Engineer: The target is a NUDIX domain-containing protein from Streptosporangiales: MLDGRHSVSVAGVVVDERGRALLMQRRDNGHWEAPGGILEQGESIVAGVQREVLEETGLLVTPVGLTGVYKNIVRSIVALVFRCTVDGGVLTPSEESKAFYWATVEEVRTLANEAFAVRVVDAMAHHATVPIRHHDGVRIIG

The starting nanobody, numbered sequentially along its chain, is: QVQLQESGGGLVQPGGSLRLSCAASGTIYIIELMGWYRQAPGKERELVASIFTSGLTVYAESVEGRFTISRDNVKNTLYLQMNSLKPEDTAMYYCRDQERGSWGQGTQVTVSS

Here is the predicted structure of the unmutated complex.
Amino acid sequence: MLDGRHSVSVAGVVVDERGRALLMQRRDNGHWEAPGGILEQGESIVAGVQREVLEETGLLVTPVGLTGVYKNIVRSIVALVFRCTVDGGVLTPSEESKAFYWATVEEVRTLANEAFAVRVVDAMAHHATVPIRHHDGVRIIG
Amino acid sequence: QVQLQESGGGLVQPGGSLRLSCAASGTIYIIELMGWYRQAPGKERELVASIFTSGLTVYAESVEGRFTISRDNVKNTLYLQMNSLKPEDTAMYYCRDQERGSWGQGTQVTVSS
């Protein structure tokens, strides 16, 4: 159903002290992604990141900055992606997550498709400005 | 600016109990994620427990089963019930607005034999 509206999603790229990013493998499709999900009405953006990461990975995190904005032009989803550090919790599979991996930049590009890899790599790097990118769910378009 | 004010610390014998409180002021919004951290001398500040407005909680493994975090969403007030206290729990305890990153000034808990 096309109603002219967009969904907002949030994601937390959790980066450890070695500079590796946490990827999770989804149970439904086997794809590797940063933890994240749809932002609920009535919750703030930062709390939404914290909730999604906790629910999907068991980790409680501090988002330290917005690192990119990504629009899926096919599904009309705008994703807000944050770099995060771990405050606590224990890495635990969920109904949505099958496996976890602490990935280097090169491993992220191997494990995730271009659209989902680029947002993780963006968060692992330092940028002068926050990137804004468009994709079709697989490839970056612009 | 959110201001956080802790209370309830003190000196207690091993096995005793304390209840910490943290009042938030300077905001009309409900703080969605709040928590308690602690710092012992010579150690890094560590998470003790956190709670969302929904009631979802996280505890450090070292305190699970002994400490209980709770909150009053209307008052933006955070609590920590600490039971079965051990000398290892001796630390400065800080309340934190984890959504915005603000810290309280801390309240000392000392567990001595």
């Amino acid at each position: 159903m096309l109603d002219g509206r967009h969904s907002v999603s949030v994601a937390g790229v959790v980066v450890d002290e070695r500079g590796r990013a946490l990827l999770m493998q989804r149970r439904d499709n086997g794809h590797w992604e940063a933890p994240g999900g749809i932002l609920e009405q009535g919750e703030s953006i930062v709390a939404g990141v914290q909730r999604e990461v906790l629910e999907e990975t068991g980790l409680l995190v501090t988002p330290v900055g917005l690192t990119g904005v990504y629009k899926n032009i096919v599904r009309s989803i705008v994703a807000l992606v944050f770099r995060c550090t771990v405050d606590g919790g224990v890495l635990t599979p969920s109904e949505e997550s099958k496996a976890f991996y602490w990935a280097t930049v090169e491993e992220v590009r191997t494990l995730a498709n271009e659209a989902f890899a680029v947002r993780v790599v963006d968060a692992m790097a330092h940028h002068a400005t926050v990137p804004i990118r468009h994709h079709d769910g697989v490839r970056i378009i612009g | 600016q959110v201001q956080l004010q802790e209370s309830g610390g003190g000196l207690v014998q091993p096995g005793g109990s304390l209840r910490l409180s943290c009042a938030a002021s300077g905001t009309i919004y409900i703080i969605e994620l709040m928590g308690w951290y602690r710092q012992a001398p010579g150690k890094e500040r560590e998470l003790v427990a956190s709670i969302f407005t929904s009631g979802l909680t996280v505890y450090a493994e070292s305190v699970e089963g002994r400490f209980t975090i709770s909150r009053d969403n209307v008052k933006n007030t955070l609590y920590l019930q600490m039971n079965s206290l051990k000398p290892e729990d001796t630390a400065m305890y800080y309340c934190r607005d984890q959504e915005r990153g603000s810290w309280g000034q801390g309240t000392q808990v000392t567990v001595s034999s």

Analyst: All structures and binding outcomes here are computed predictions rather than laboratory measurements.

Engineer: Is p.Arg96Pro likely to make the binder stickier toward the target?

Analyst: No, it is predicted to be far less sticky. Arg96 in CDR3 forms a salt bridge with the target's Asp87. Proline removes that charge and constrains the backbone, either of which could explain why no reliable binding arrangement emerges.

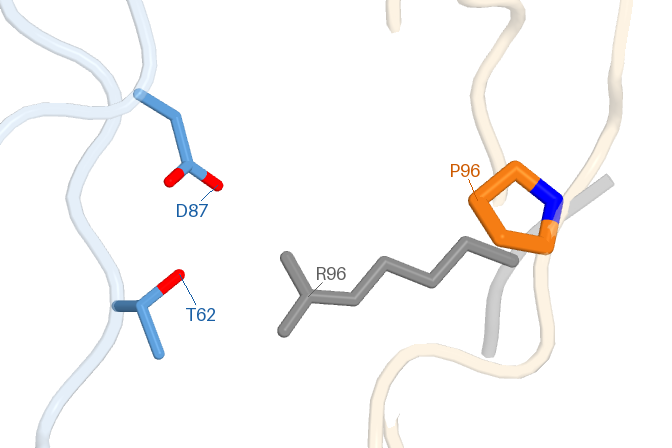
Close-up of p.Arg96Pro near target Thr62 and Asp87, with the old side chain gray, the new one orange and target residues blue. In every panel, a dashed line is a polar contact in that particular model; some don't hold up in repeat predictions, and the text doesn't count them.

Engineer: How should p.Phe52Trp + p.Leu56Ser rank against the starting design?

Analyst: Far below it in predicted binding. In CDR2, Phe52 rests against the target's Gln50, Arg51, Leu54 and Leu60, and Leu56 also meets Leu54. The variant cannot be placed with confidence. A bulkier ring may crowd this patch, while serine offers little hydrophobic surface.

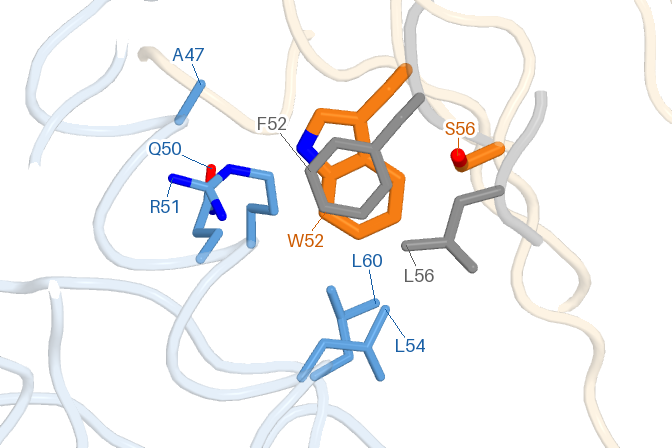
The changes p.Phe52Trp + p.Leu56Ser beside target Gln50, Arg51, Leu54 and Leu60.

Engineer: With p.Phe52Trp + p.Val58Pro, does the binder hold on any differently?

Analyst: Yes, it is expected to lose much of its hold. Val58 in CDR2 normally touches target Leu54, but the variant has no dependable placement. Proline may distort the backbone, though tryptophan could be responsible in both steps.

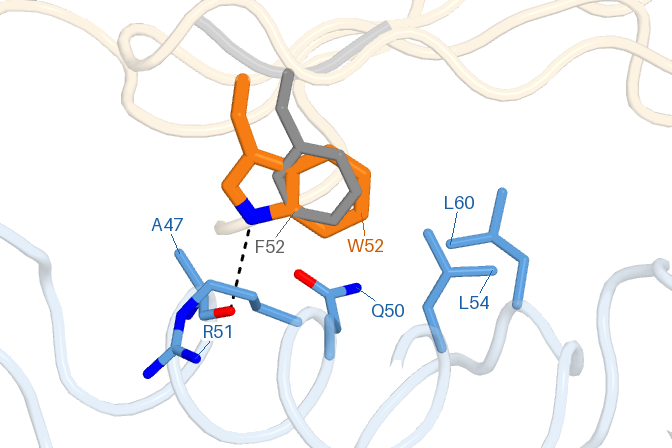
The p.Phe52Trp change among target Gln50, Arg51, Leu54 and Leu60.

Engineer: Is p.Glu32Gln likely to make it stickier?

Analyst: Yes, it is predicted to be stickier and becomes the best design so far. Glu32 in CDR1 lies close to the target's Glu43, so neutral glutamine probably relieves repulsion. It keeps contact with target Glu43 and Ala47, retains the hydrogen bond to Ser44's backbone, and adds one to Gly42's backbone.

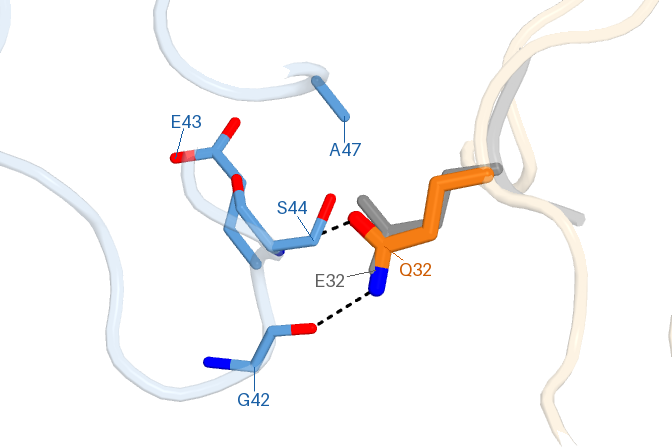
The p.Glu32Gln change beside target Gly42, Glu43, Ser44 and Ala47.

Engineer: Where does adding p.Leu33Pro rank against that design?

Analyst: Far below, by prediction. Leu33 in CDR1 leans against target Gln50, and with proline the binding position becomes uncertain. Lost packing or a bent loop could be the cause.

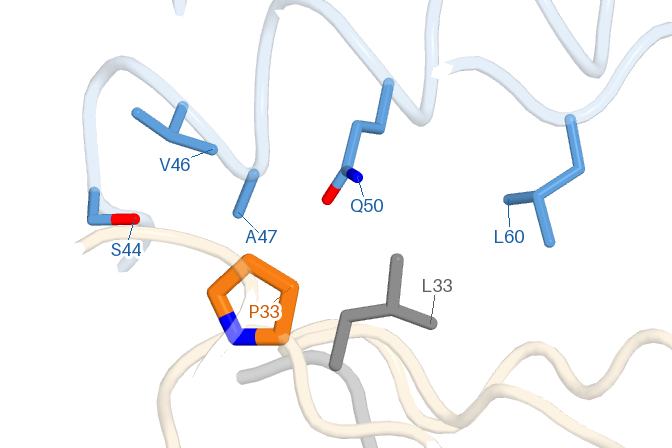
The p.Leu33Pro change near target Val46, Ala47 and Gln50.

Engineer: If we swap in p.Leu33Trp + p.Phe52Met, does the hold change?

Analyst: Yes, the modelled hold is much weaker. Both original residues touch target Gln50, and no trustworthy complex emerges after their replacement. Enlarging one while removing the other's ring may spoil the fit against the target's helix.

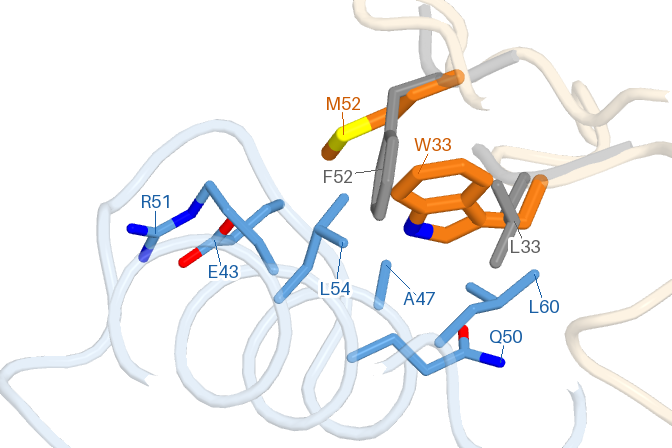
The changes p.Leu33Trp + p.Phe52Met near target Ala47, Gln50, Arg51 and Leu54.

Engineer: Would p.Gln32Glu + p.Leu56Arg make the binder stickier?

Analyst: No, it is predicted to be less sticky. Arg56 keeps contact with target Leu54 and gains a salt bridge to Glu55, but the binder's restored Glu32 loses the hydrogen bond to target Gly42. That reversal probably outweighs any benefit from arginine, whose own effect is unknown.

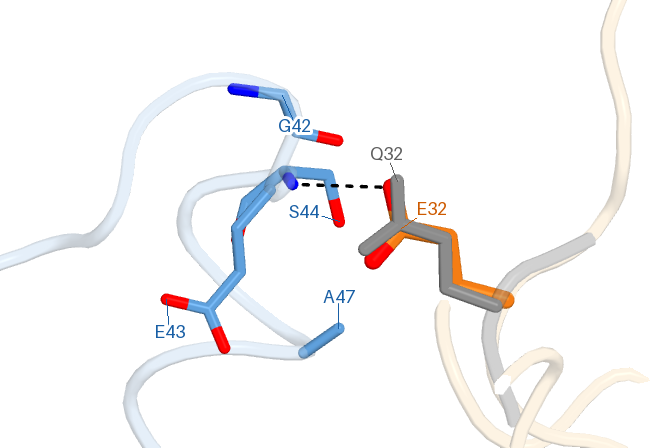
The p.Gln32Glu change beside target Gly42, Glu43, Ser44 and Ala47.

Engineer: How should p.Tyr29Ser + p.Phe52Tyr rank against the best design so far?

Analyst: Far below it in computed binding. Position 29 in CDR1 has no steady target contact either way. Tyr52 hydrogen-bonds to target Glu43 and touches Ala47 and Arg51, but leaves Gln50, Leu54 and Leu60. Its hydroxyl may draw the ring off the hydrophobic patch, though the serine could also contribute.

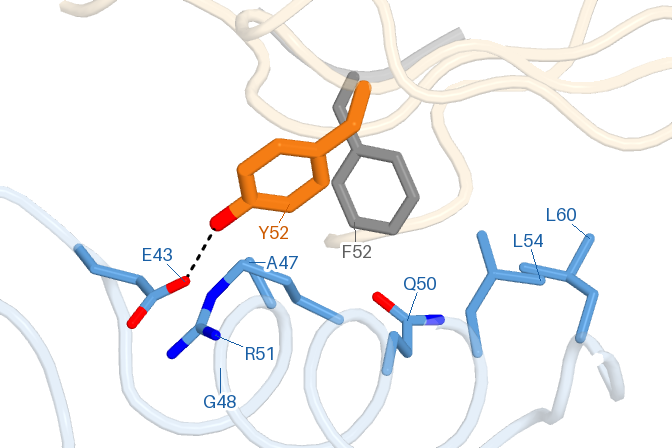
The p.Phe52Tyr change among target Glu43, Ala47, Arg51 and Leu54.

Engineer: Does p.Ser50Gln + p.Val58Asn alter the hold?

Analyst: Yes, the predicted hold drops sharply. In CDR2, Ser50 only grazes target Leu60, while Val58 meets target Leu54. The variant's placement is unresolved, but polar amides plausibly make poor partners for those leucines.

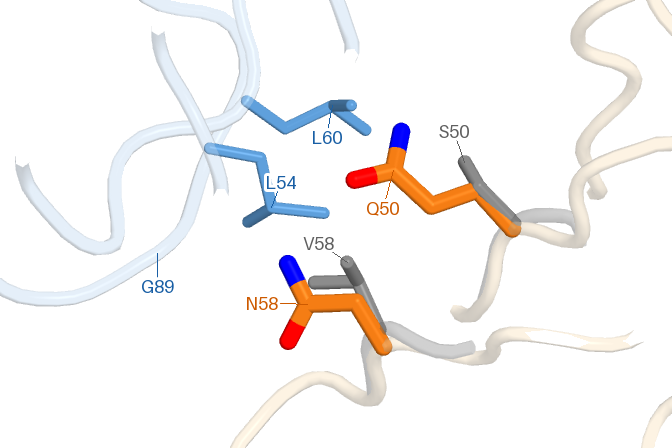
The p.Ser50Gln + p.Val58Asn variant laid onto the earlier pose, near target Leu54, Leu60 and Gly89.

Engineer: Is p.Phe52Pro likely to add stickiness?

Analyst: No, expect far less. Pro52 touches only target Ala47, giving up the ring's contacts, and the binder shifts. Hydrogen bonds appear to target Thr62, Gln50 and Ser44, but the binder's Gln32 loses its bonds to the target backbone. The new bonds apparently cannot compensate.

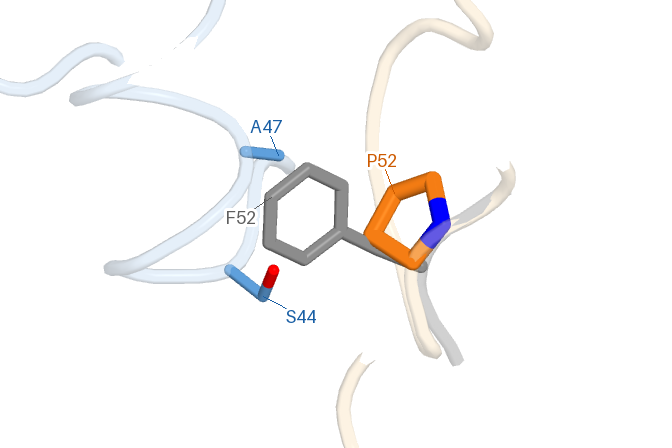
The p.Phe52Pro change with the old binder laid onto the new pose, near target Ser44 and Ala47.

Engineer: Where should p.Glu99Asn rank?

Analyst: Far below the best design so far, by prediction. Glu99 in CDR3 hydrogen-bonds to target Ser44 and lies against Val46. Asparagine bonds to target Gln50 instead, perhaps because it is too short to keep the original contacts.

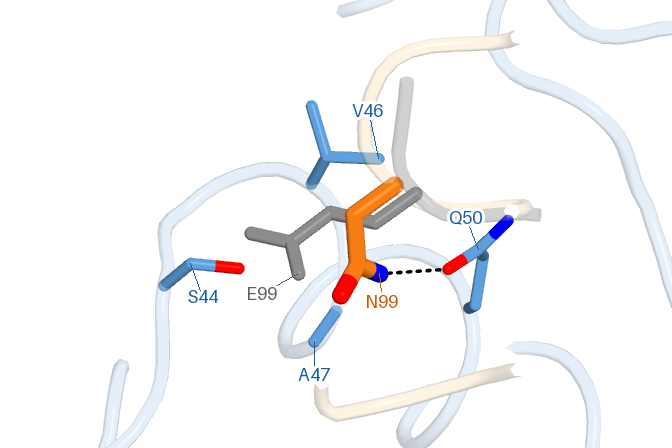
The p.Glu99Asn change near target Ser44, Val46 and Gln50.

Engineer: With p.Gln32Leu + p.Leu33Thr, does the binder hold on differently?

Analyst: Yes, its computed hold is far weaker, and no clear binding arrangement remains. Leucine's side chain cannot make Gln32's hydrogen bonds to the target backbone, and threonine offers target Gln50 less surface than Leu33. Either could matter.

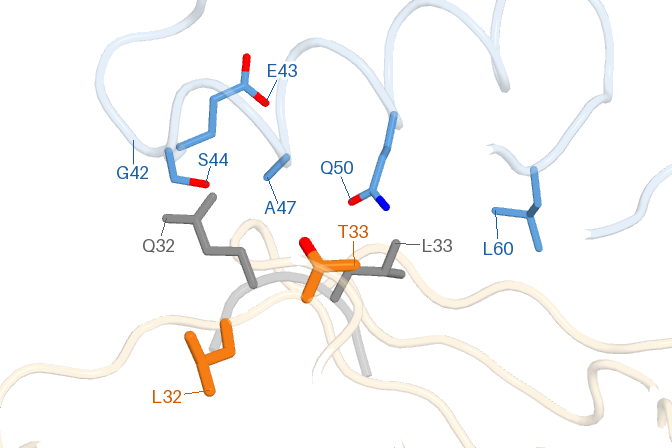
The changes p.Gln32Leu + p.Leu33Thr near target Gly42, Ser44 and Gln50.

Engineer: Is p.Phe52Met alone likely to make it stickier?

Analyst: No, it is predicted to be much less sticky. Of phenylalanine's target partners, methionine keeps only Arg51, although the binder's Leu33 now reaches target Leu60. A flexible hydrophobic chain seems a poor substitute for the flat ring.

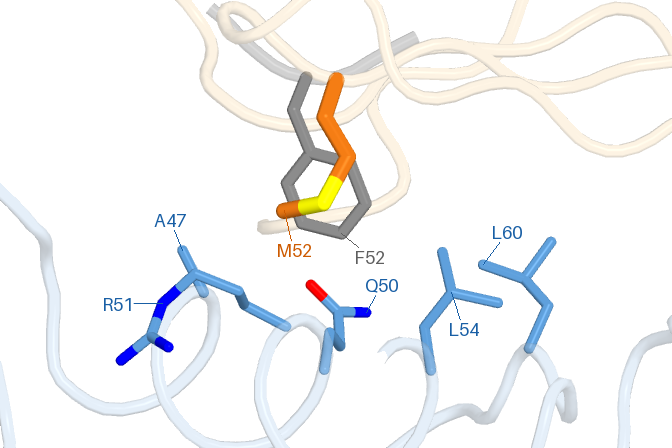
The p.Phe52Met change among target Gln50, Arg51, Leu54 and Leu60.

Engineer: How does p.Glu99Ile rank against the best design so far?

Analyst: Far lower in modelled binding, with no convincing placement. Isoleucine is hydrophobic like target Val46, but its side chain cannot hydrogen-bond to Ser44. Together with the asparagine step, this suggests the position needs both reach and a polar tip.

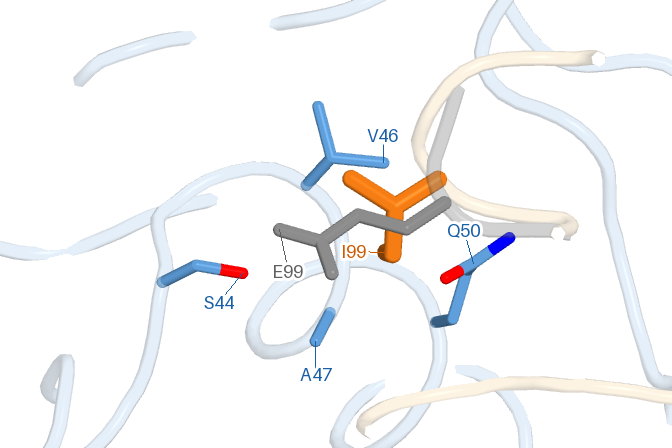
The p.Glu99Ile variant laid onto the earlier pose, near target Ser44 and Val46.

Engineer: If we swap in p.Ile28Thr, is the hold any different?

Analyst: Yes, it is predicted to hold on better, and the change is kept alongside Gln32. Neither residue at this CDR1 position touches the target consistently, so the contacts do not explain the gain.

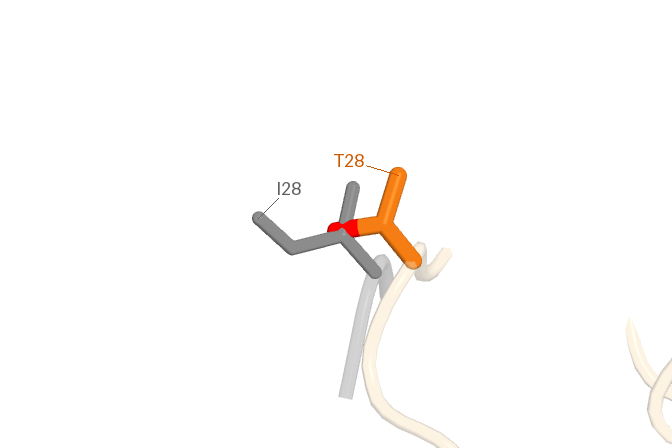
The p.Ile28Thr change, with no target residue close enough to draw.

Engineer: Is p.Val58Ile + p.Gln98Asn likely to make that design stickier?

Analyst: Yes, it is predicted to be stickier, and both changes carry forward. Ile58 keeps target Leu54 and also reaches Leu60, while Asn98 in CDR3 preserves a backbone hydrogen bond to target Gln50. Framework Leu47 trades contact with target Asp87 for Gly88. Fuller hydrophobic packing is a plausible reason, but this step cannot separate the changes.

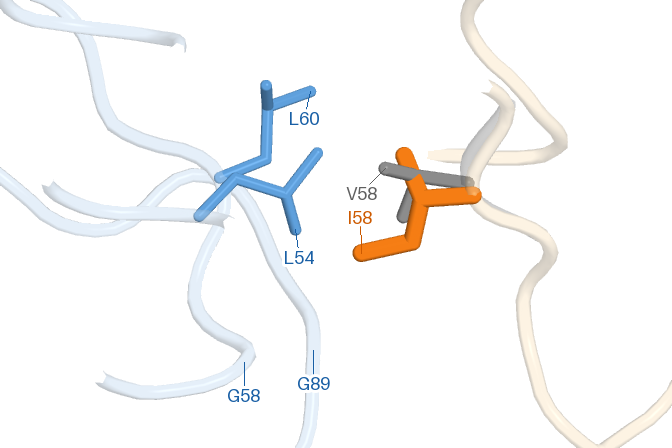
The p.Val58Ile change beside target Leu54 and Leu60.

Engineer: How should p.Leu56Lys + p.Ile58Val rank against that?

Analyst: Below it in predicted binding, so neither is kept. Lys56 still touches target Leu54 but gains no salt bridge, and Val58 gives up target Leu60. The lost packing or the charge beside a leucine could be responsible.

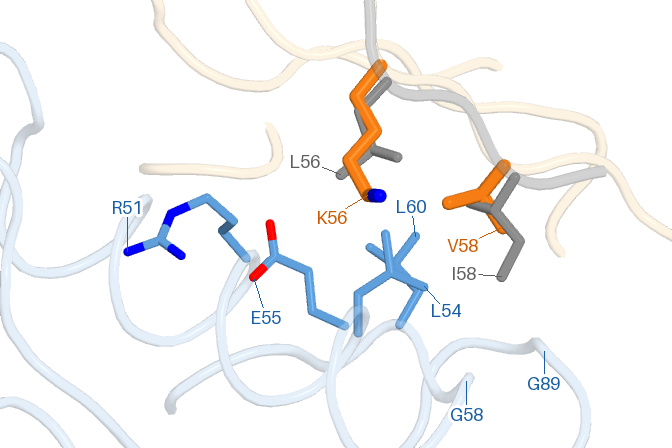
The changes p.Leu56Lys + p.Ile58Val near target Leu54, Glu55 and Leu60.

Engineer: Which design comes out best overall?

Analyst: The one carrying p.Ile28Thr + p.Glu32Gln + p.Val58Ile + p.Gln98Asn. It is predicted to bind far better than the start, with a confidently modelled interface.

Its sequence is: QVQLQESGGGLVQPGGSLRLSCAASGTTYIIQLMGWYRQAPGKERELVASIFTSGLTIYAESVEGRFTISRDNVKNTLYLQMNSLKPEDTAMYYCRDNERGSWGQGTQVTVSS

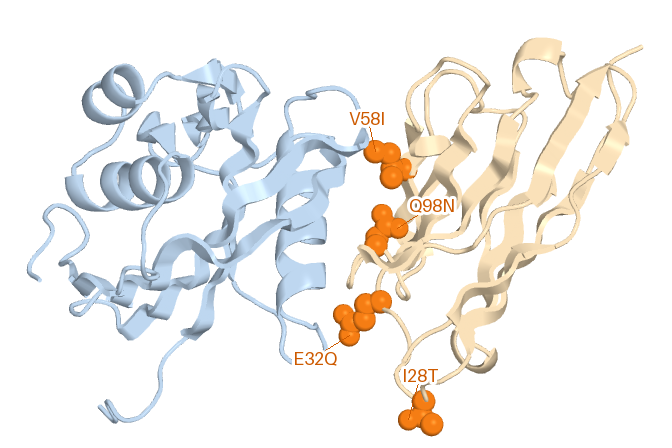
The whole final complex, with the target pale blue, the binder pale orange and side chains that differ from the start as orange spheres.

Engineer: What does this target want from a binder?

Analyst: The predictions favor hydrophobic cover over the target's Gln50, Leu54 and Leu60, supplied by the binder's Leu33, Leu47, Phe52, Leu56 and Ile58. Polar contacts surround that patch: neutral Gln32 bonds to the backbone of target Gly42 and Ser44, Glu99 reaches target Ser44, and Arg96 and framework Tyr37 engage target Asp87. Position 98 contributes a backbone hydrogen bond, and Thr28 is favored for reasons the contacts leave open.

They argue against replacing the binder's Phe52 or Glu99, putting a negative charge beside target Glu43, or introducing proline at the interface. Polar residues at binder positions 56 and 58 also look unfavorable, though that evidence comes only from paired changes.